Side-chain changes in a minibinder against HVO_1016

The starting minibinder covered a surface of HVO_1016, a probable metalloprotease from Haloferax volcanii, that comprised an exposed strand edge, a neighbouring helix, and an acidic C-terminal region studded with nonpolar side chains. The binder's second strand paired with the edge, while its first helix and first strand held the C-terminal region. All structures and binding outcomes were computed predictions, not measurements.

Target sequence: MRLFRSREVVGIAADALDFALEASAETHPNEYMGLLRGEEARRVGVDRDGYVVTDVLIIPGTVSDPYSATVRNDLVPNDFHAVGSIHSHPNGVLRPSDADLDTFGSGRVHIIIGSPYGPDDWEAFDQSGEVRDLDVLDADLSDPESFFDFTQDDIDAELDR

Starting binder, 63 residues: MEREVEAVARLLRRGGEDAVLYIRPRDVDRFDELAERNGLEVVFTLRPRGRVRATVRRARRRR

This is the structural model for those sequences.
Amino acid sequence: MRLFRSREVVGIAADALDFALEASAETHPNEYMGLLRGEEARRVGVDRDGYVVTDVLIIPGTVSDPYSATVRNDLVPNDFHAVGSIHSHPNGVLRPSDADLDTFGSGRVHIIIGSPYGPDDWEAFDQSGEVRDLDVLDADLSDPESFFDFTQDDIDAELDR
Amino acid sequence: MEREVEAVARLLRRGGEDAVLYIRPRDVDRFDELAERNGLEVVFTLRPRGRVRATVRRARRRR
Repeated sequence: MRLFRSREVVGIAADALDFALEASAETHPNEYMGLLRGEEARRVGVDRDGYVVTDVLIIPGTVSDPYSATVRNDLVPNDFHAVGSIHSHPNGVLRPSDADLDTFGSGRVHIIIGSPYGPDDWEAFDQSGEVRDLDVLDADLSDPESFFDFTQDDIDAELDR
Repeated sequence: MEREVEAVARLLRRGGEDAVLYIRPRDVDRFDELAERNGLEVVFTLRPRGRVRATVRRARRRR
């Protein structure tokens, strides 16, 4: 029996949204594009069933190309938990184009951010391009560097040899 | 930046699974190009104060 209670994306961490708005403003008038990473809500201190968007993945080639962004499959690691996409509209229109709808694919949540990139200049859509709810949540985004085998100190030490 | 990417490649070849460092958003495309030339793949994640976290691993390219 297929489970229709598969993990829902219930919200986005306020800090992650703020960072995306800031990045979009810094990229203006070029489009900013990224992927949305989700974590189980309880793992980030949100007492709900489902995922919370915790990170925005930057897609190489989108920062310098104002009219096109293509996600290369070989640049997305297999262990990345992508739940959707995000991109900016420098013209400020918070609705997906037909081209945007073609890229939404199987993602559960898609966010459009628009000029002037203020706190309310965004909207969330489902994979069919219909407006959907997405709560802005106070999530714990701590990310201890002890999870990584090498950090900047290791790199600096290697450079000093 | 090229020397840093080469140092990461040396560290990862000696062992370990991943390395992390922080770069500016404007440096993402260059870093990605240098990483590819060194047999590395990178995930770029937005972090506070205008930083991008680059999480680097050895690429799983052709056999």

Each variant was made from, and compared with, the current lead, initially the starting binder.

1. R10E, L11I, D18N and V43M were together annotated as neutral for predicted affinity. Binder E10 replaced a salt bridge to target E158 with a like-charge contact, whereas N18 removed a like-charge contact with target D149. Binder I11 kept leucine's nonpolar contacts, and M43 still lay against target L57. The charge effects may have cancelled, and none of the changes was kept.

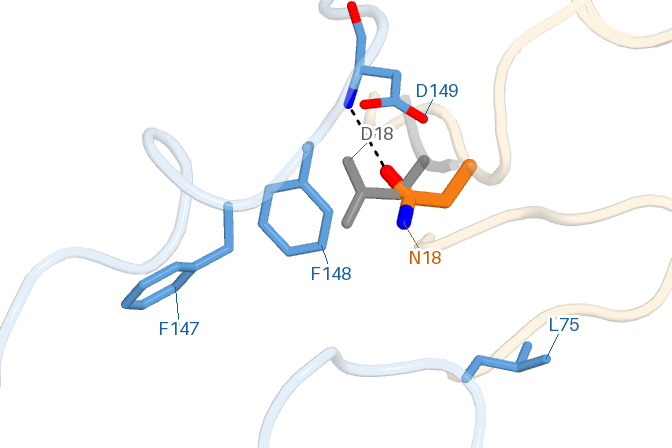
D18N, with the old side chain in gray, the new one in orange, and target L75, F147, F148 and D149 in blue. Each close-up shows one of several predicted models, with close polar atoms joined by dashes; the description keeps to bonds found in a majority of the models.

2. Applied to this binder, A7N was predicted to be highly detrimental to binding. The alanine had rested against target E158 and L159, where the two helices met. The variant could not be placed reliably on the target, so its contacts offered no explanation, although a polar amide may have suited this packing site poorly. Alanine was retained.

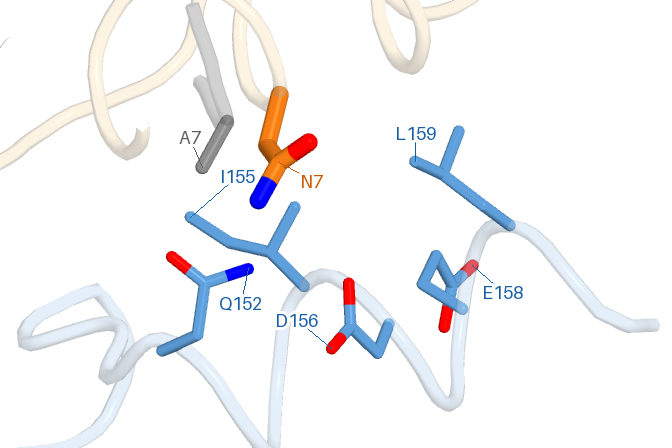
A7N with target I155, E158 and L159.

3. With R53W, modelled binding was essentially unaffected. In the binder's third strand, arginine had formed a salt bridge with target D143 while lying close to the like charge of target R37. Tryptophan instead lay against target P144, E145 and F148, apparently an even trade of charge pairing for packing. The starting binder remained the current lead.

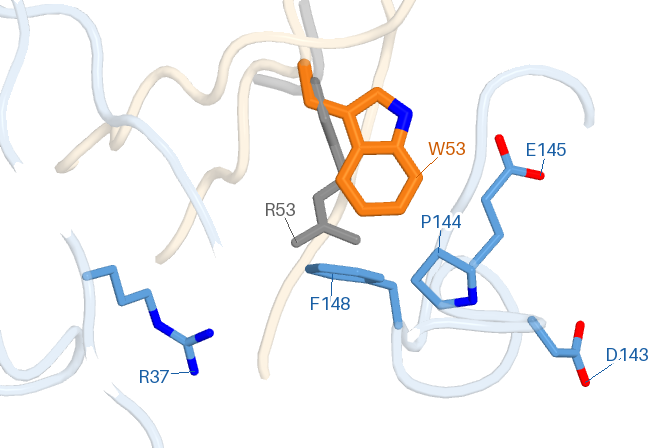
R53W with target R37, D143, P144, E145 and F148.

4. The computed annotation for D32H, V43E, T45I and R49G was affinity-enhancing. On the binder's second strand, position 45 shifted from target D55 to L57, a plausible nonpolar match for isoleucine, while E43 kept target P77 but lost L57. Binder H32 still met target P60, and position 49 had no persistent contact before or after. No single change could be credited, and all four entered the current lead.

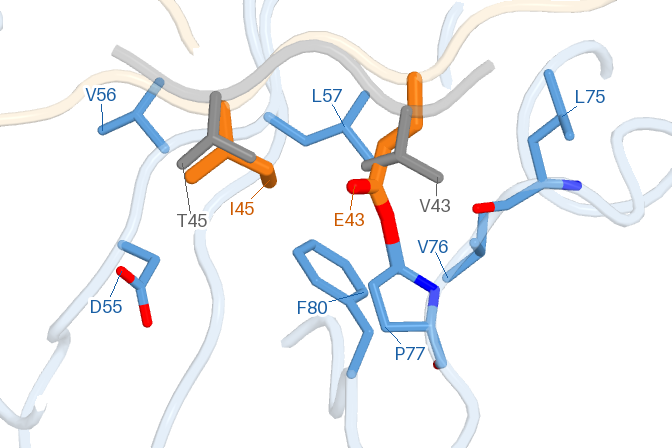
V43E and T45I with target D55, L57 and P77.

5. Applied to the current lead, E4Y was predicted to be detrimental to binding. The glutamate, in the first helix, had hydrogen-bonded to target Q152 and touched I155, close to the like charge of D156. Tyrosine hydrogen-bonded to target Q152 and D156 and extended its packing to L159. These apparently favorable contacts did not explain the loss, and the change was dropped.

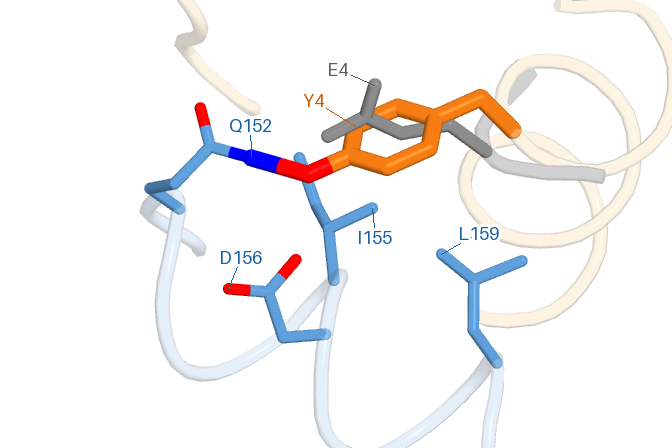
E4Y with target Q152, I155, D156 and L159.

6. With V20L, predicted binding suffered. Valine in the binder's first strand had fitted against target F148 and T151. Leucine preserved the contact with target F148 and the backbone pairing with F150, but lost T151. The shorter, beta-branched valine probably suited both the strand and this surface better, and it was retained.

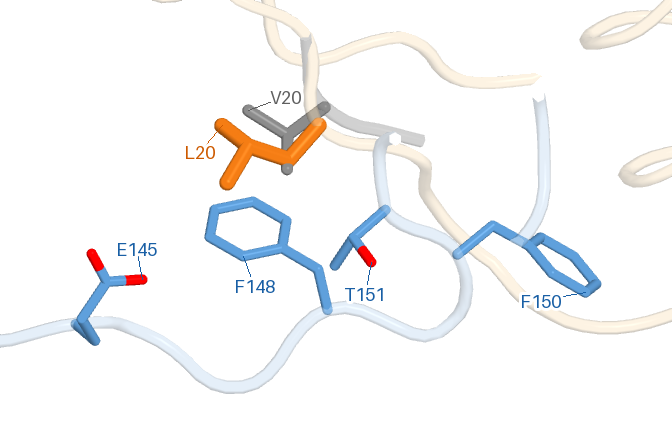
V20L with target E145, F148, F150 and T151.

7. R57W was annotated as enhancing predicted affinity. Arginine in the binder's third strand had made no lasting contact, whereas tryptophan lay against the target loop at T70, V71 and R72. Binder D18 also gained a salt bridge to target R72, and binder E41 and E43 met the same loop. The broad indole ring may have helped recruit this surface, and W57 was carried forward.

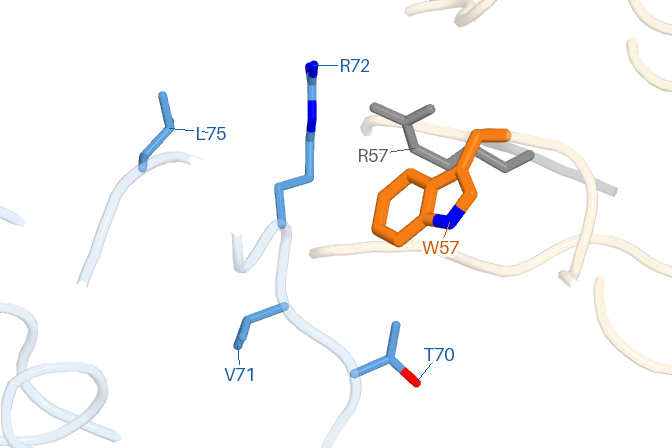
R57W with target T70, V71, R72 and L75.

8. In this binder, P25I was predicted to be beneficial for binding. Proline at the start of the second helix had touched target A23 and E26. Isoleucine gave up target A23 but kept E26 and reached T27, Y32 and I58, suggesting that it better filled the space between the target's helix and strand edge. This variant became the current lead.

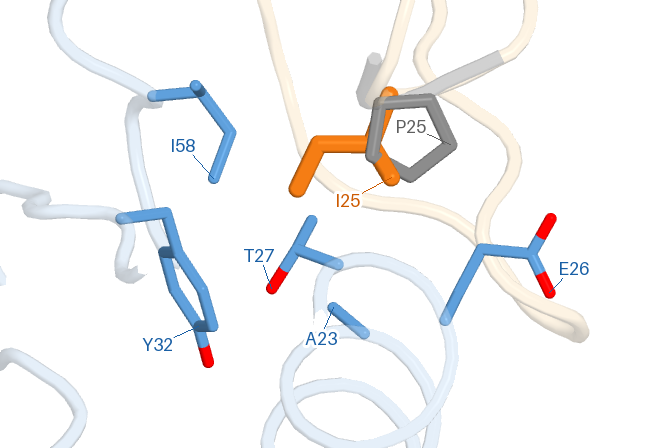
P25I with target A23, E26, T27, Y32 and I58.

9. When V20L, D29E, E43V and W57R were combined, modelled binding suffered. Binder L20 again lost target T151, while E29 kept the hydrogen bond to the backbone of target G61. Binder V43 and R57 relinquished target T70 through R72 and both met L75 instead. V20L had been unfavorable alone and probably contributed, but the effects could not be separated. The current lead stood.

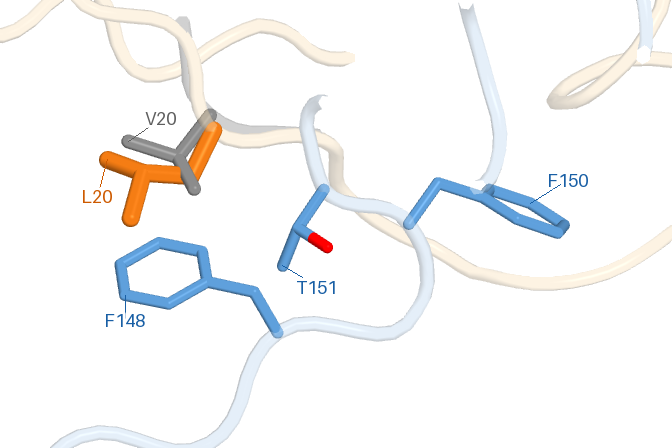
V20L with target F148, F150 and T151.

10. The computed annotation for E17R was affinity-neutral. This binder loop position hydrogen-bonded to target D149 through its backbone, which probably explained why it tolerated a charge reversal. Arginine added a contact with target L75 without evident benefit and was not kept.

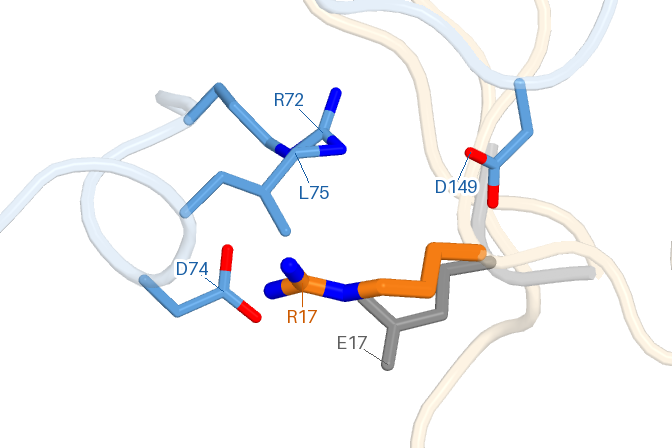
E17R with target R72, D74, L75 and D149.

11. Applied together, A7L, R10N, E17R and D18W were predicted to be neutral for binding. Binder L7 added target I155, but N10 lost the salt bridge to target E158, and binder L11 lost its packing on that helix. Binder W18 exchanged the salt bridge with target R72 for contact with F147, while the backbone bonds from binder positions 17 and 18 persisted. Tolerance of leucine here suggested that size alone had not been the difficulty with A7N. The changes were set aside.

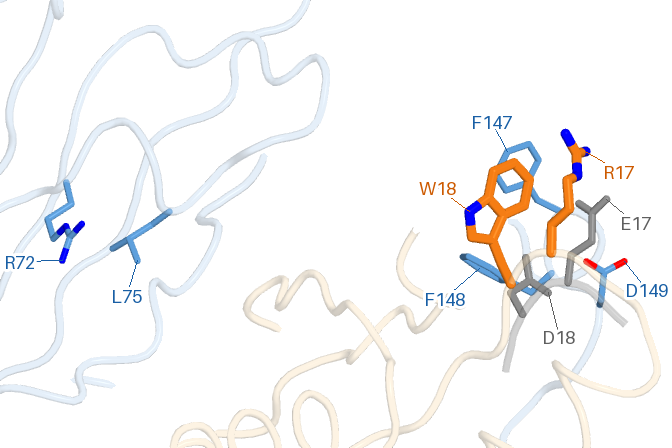
D18W and E17R with target R72, F147, F148 and D149.

12. As for G49N, predicted binding was about the same. Asparagine preserved the hydrogen bond from the binder's loop backbone to target E22 and added no contact of its own. Both residues can adopt unusual turn geometries, which may have made them interchangeable here. Glycine stayed.

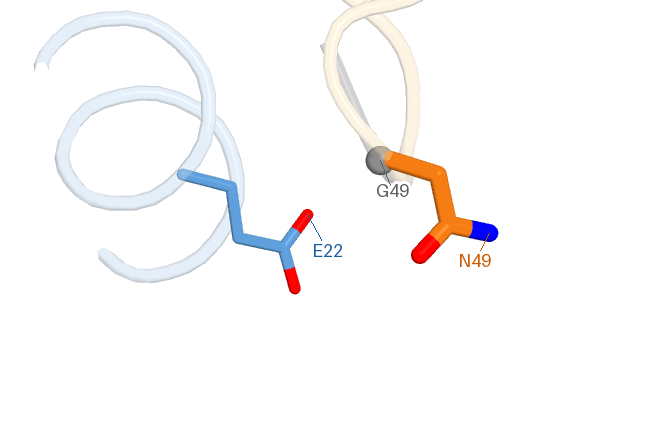
G49N with target E22.

13. R47K was annotated as neutral for modelled affinity. Arginine in the binder's second strand had formed a salt bridge with target D55, and lysine formed one with target E145 instead. With several acidic partners nearby, one pairing apparently served as well as another. The current lead was unchanged.

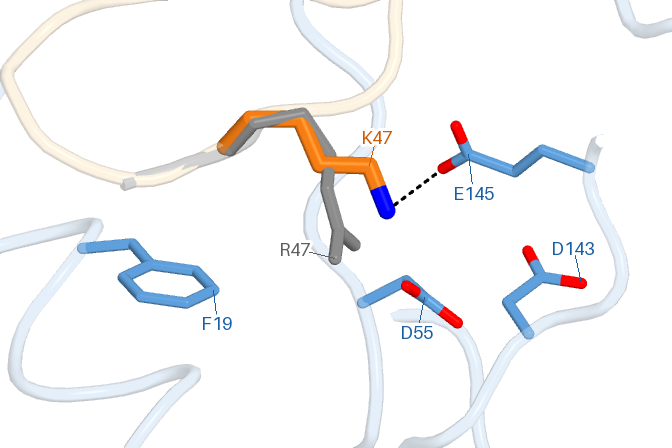
R47K with target F19, D55, D143 and E145.

14. Applied to the current lead, L21I, R47Q, T55I and W57R were predicted to be neutral for binding. Binder I21 kept target I155 and added Q152, and binder I55 stayed against target F148. Binder Q47 lost its salt bridge and only grazed target F19, while R57 made no lasting contact. Tryptophan's earlier advantage was therefore either dependent on context or offset by the other changes. None was adopted.

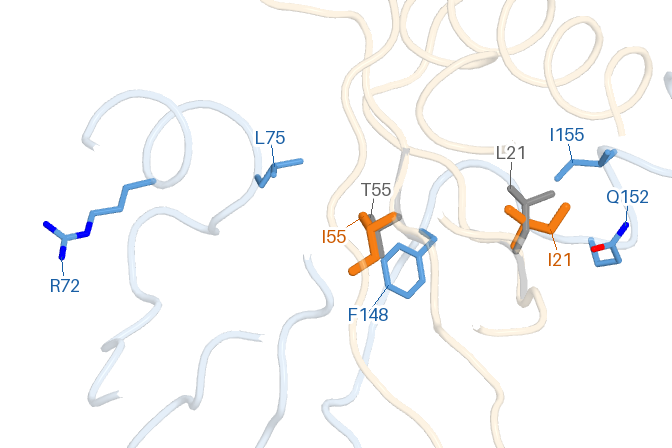
L21I and T55I with target F148, Q152 and I155.

15. With E17L, computed binding was essentially unaffected. Like glutamate and arginine, leucine maintained the backbone hydrogen bond to target D149. Similar results for acidic, basic and nonpolar residues implied that this side chain mattered little, and glutamate remained.

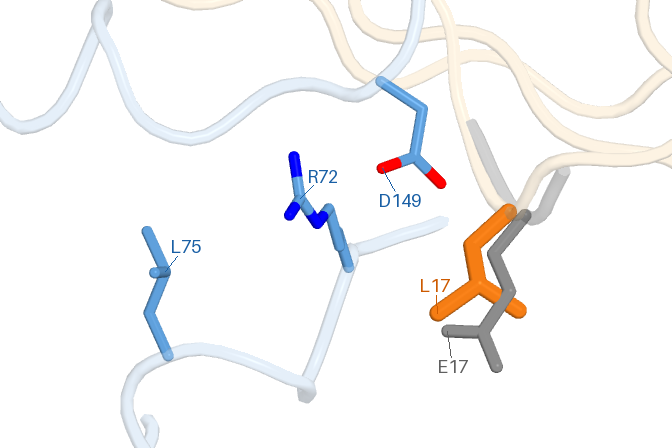
E17L with target R72, L75 and D149.

16. The predicted annotation for G49P was affinity-reducing. Proline lost the backbone hydrogen bond to target E22 and only brushed that residue, and binder I25 lost its contacts with target E26, Y32 and I58. Proline lacks an amide hydrogen and restricts the backbone, so it probably disturbed both the loop and the nearby packing. It was not kept.

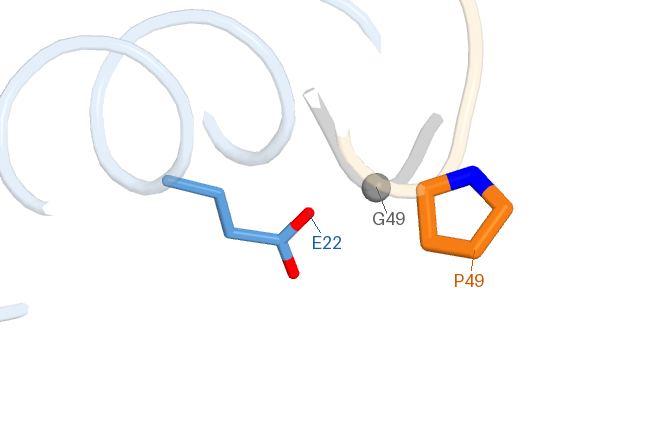
G49P with target E22.

The best design overall was variant 8, which carried P25I, D32H, V43E, T45I, R49G and R57W. It was predicted to bind far better than the starting binder, and its interface was modelled with confidence.

Final binder: MEREVEAVARLLRRGGEDAVLYIRIRDVDRFHELAERNGLEVEFILRPGGRVRATVWRARRRR

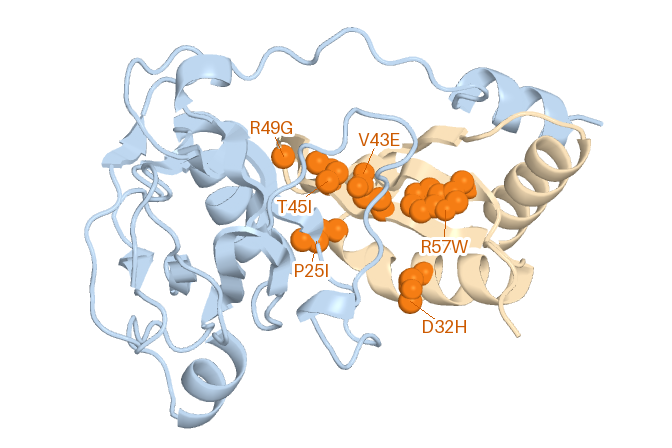
The final complex, with the target in pale blue, the binder in pale orange, and side chains that differ from the start as orange spheres.

The predictions favored a binder anchored by backbone pairing and adjacent nonpolar packing. Binder F44 and L46 paired with target I58 and V56, and binder D18 and V20 with the target loop at D149 and F150. Binder A7, V8, L11, L12 and L21 covered target F150, I155 and L159. Several of these positions were never varied, so their importance was inferred from contacts alone.

The clearest predicted preferences on the binder were for a branched nonpolar side chain at 25, valine over leucine at 20, and a large aromatic at 57, although the last was dispensable in one combination. Binder H32, E43, I45 and G49 were supported only as a group. Position 49 accepted glycine or asparagine, position 17 accepted varied chemistry, and the salt bridges at 10, 18, 47 and 53 could be traded in the variants tested. The predictions argued against asparagine at 7 most strongly, and also against tyrosine at 4, leucine at 20 and proline at 49.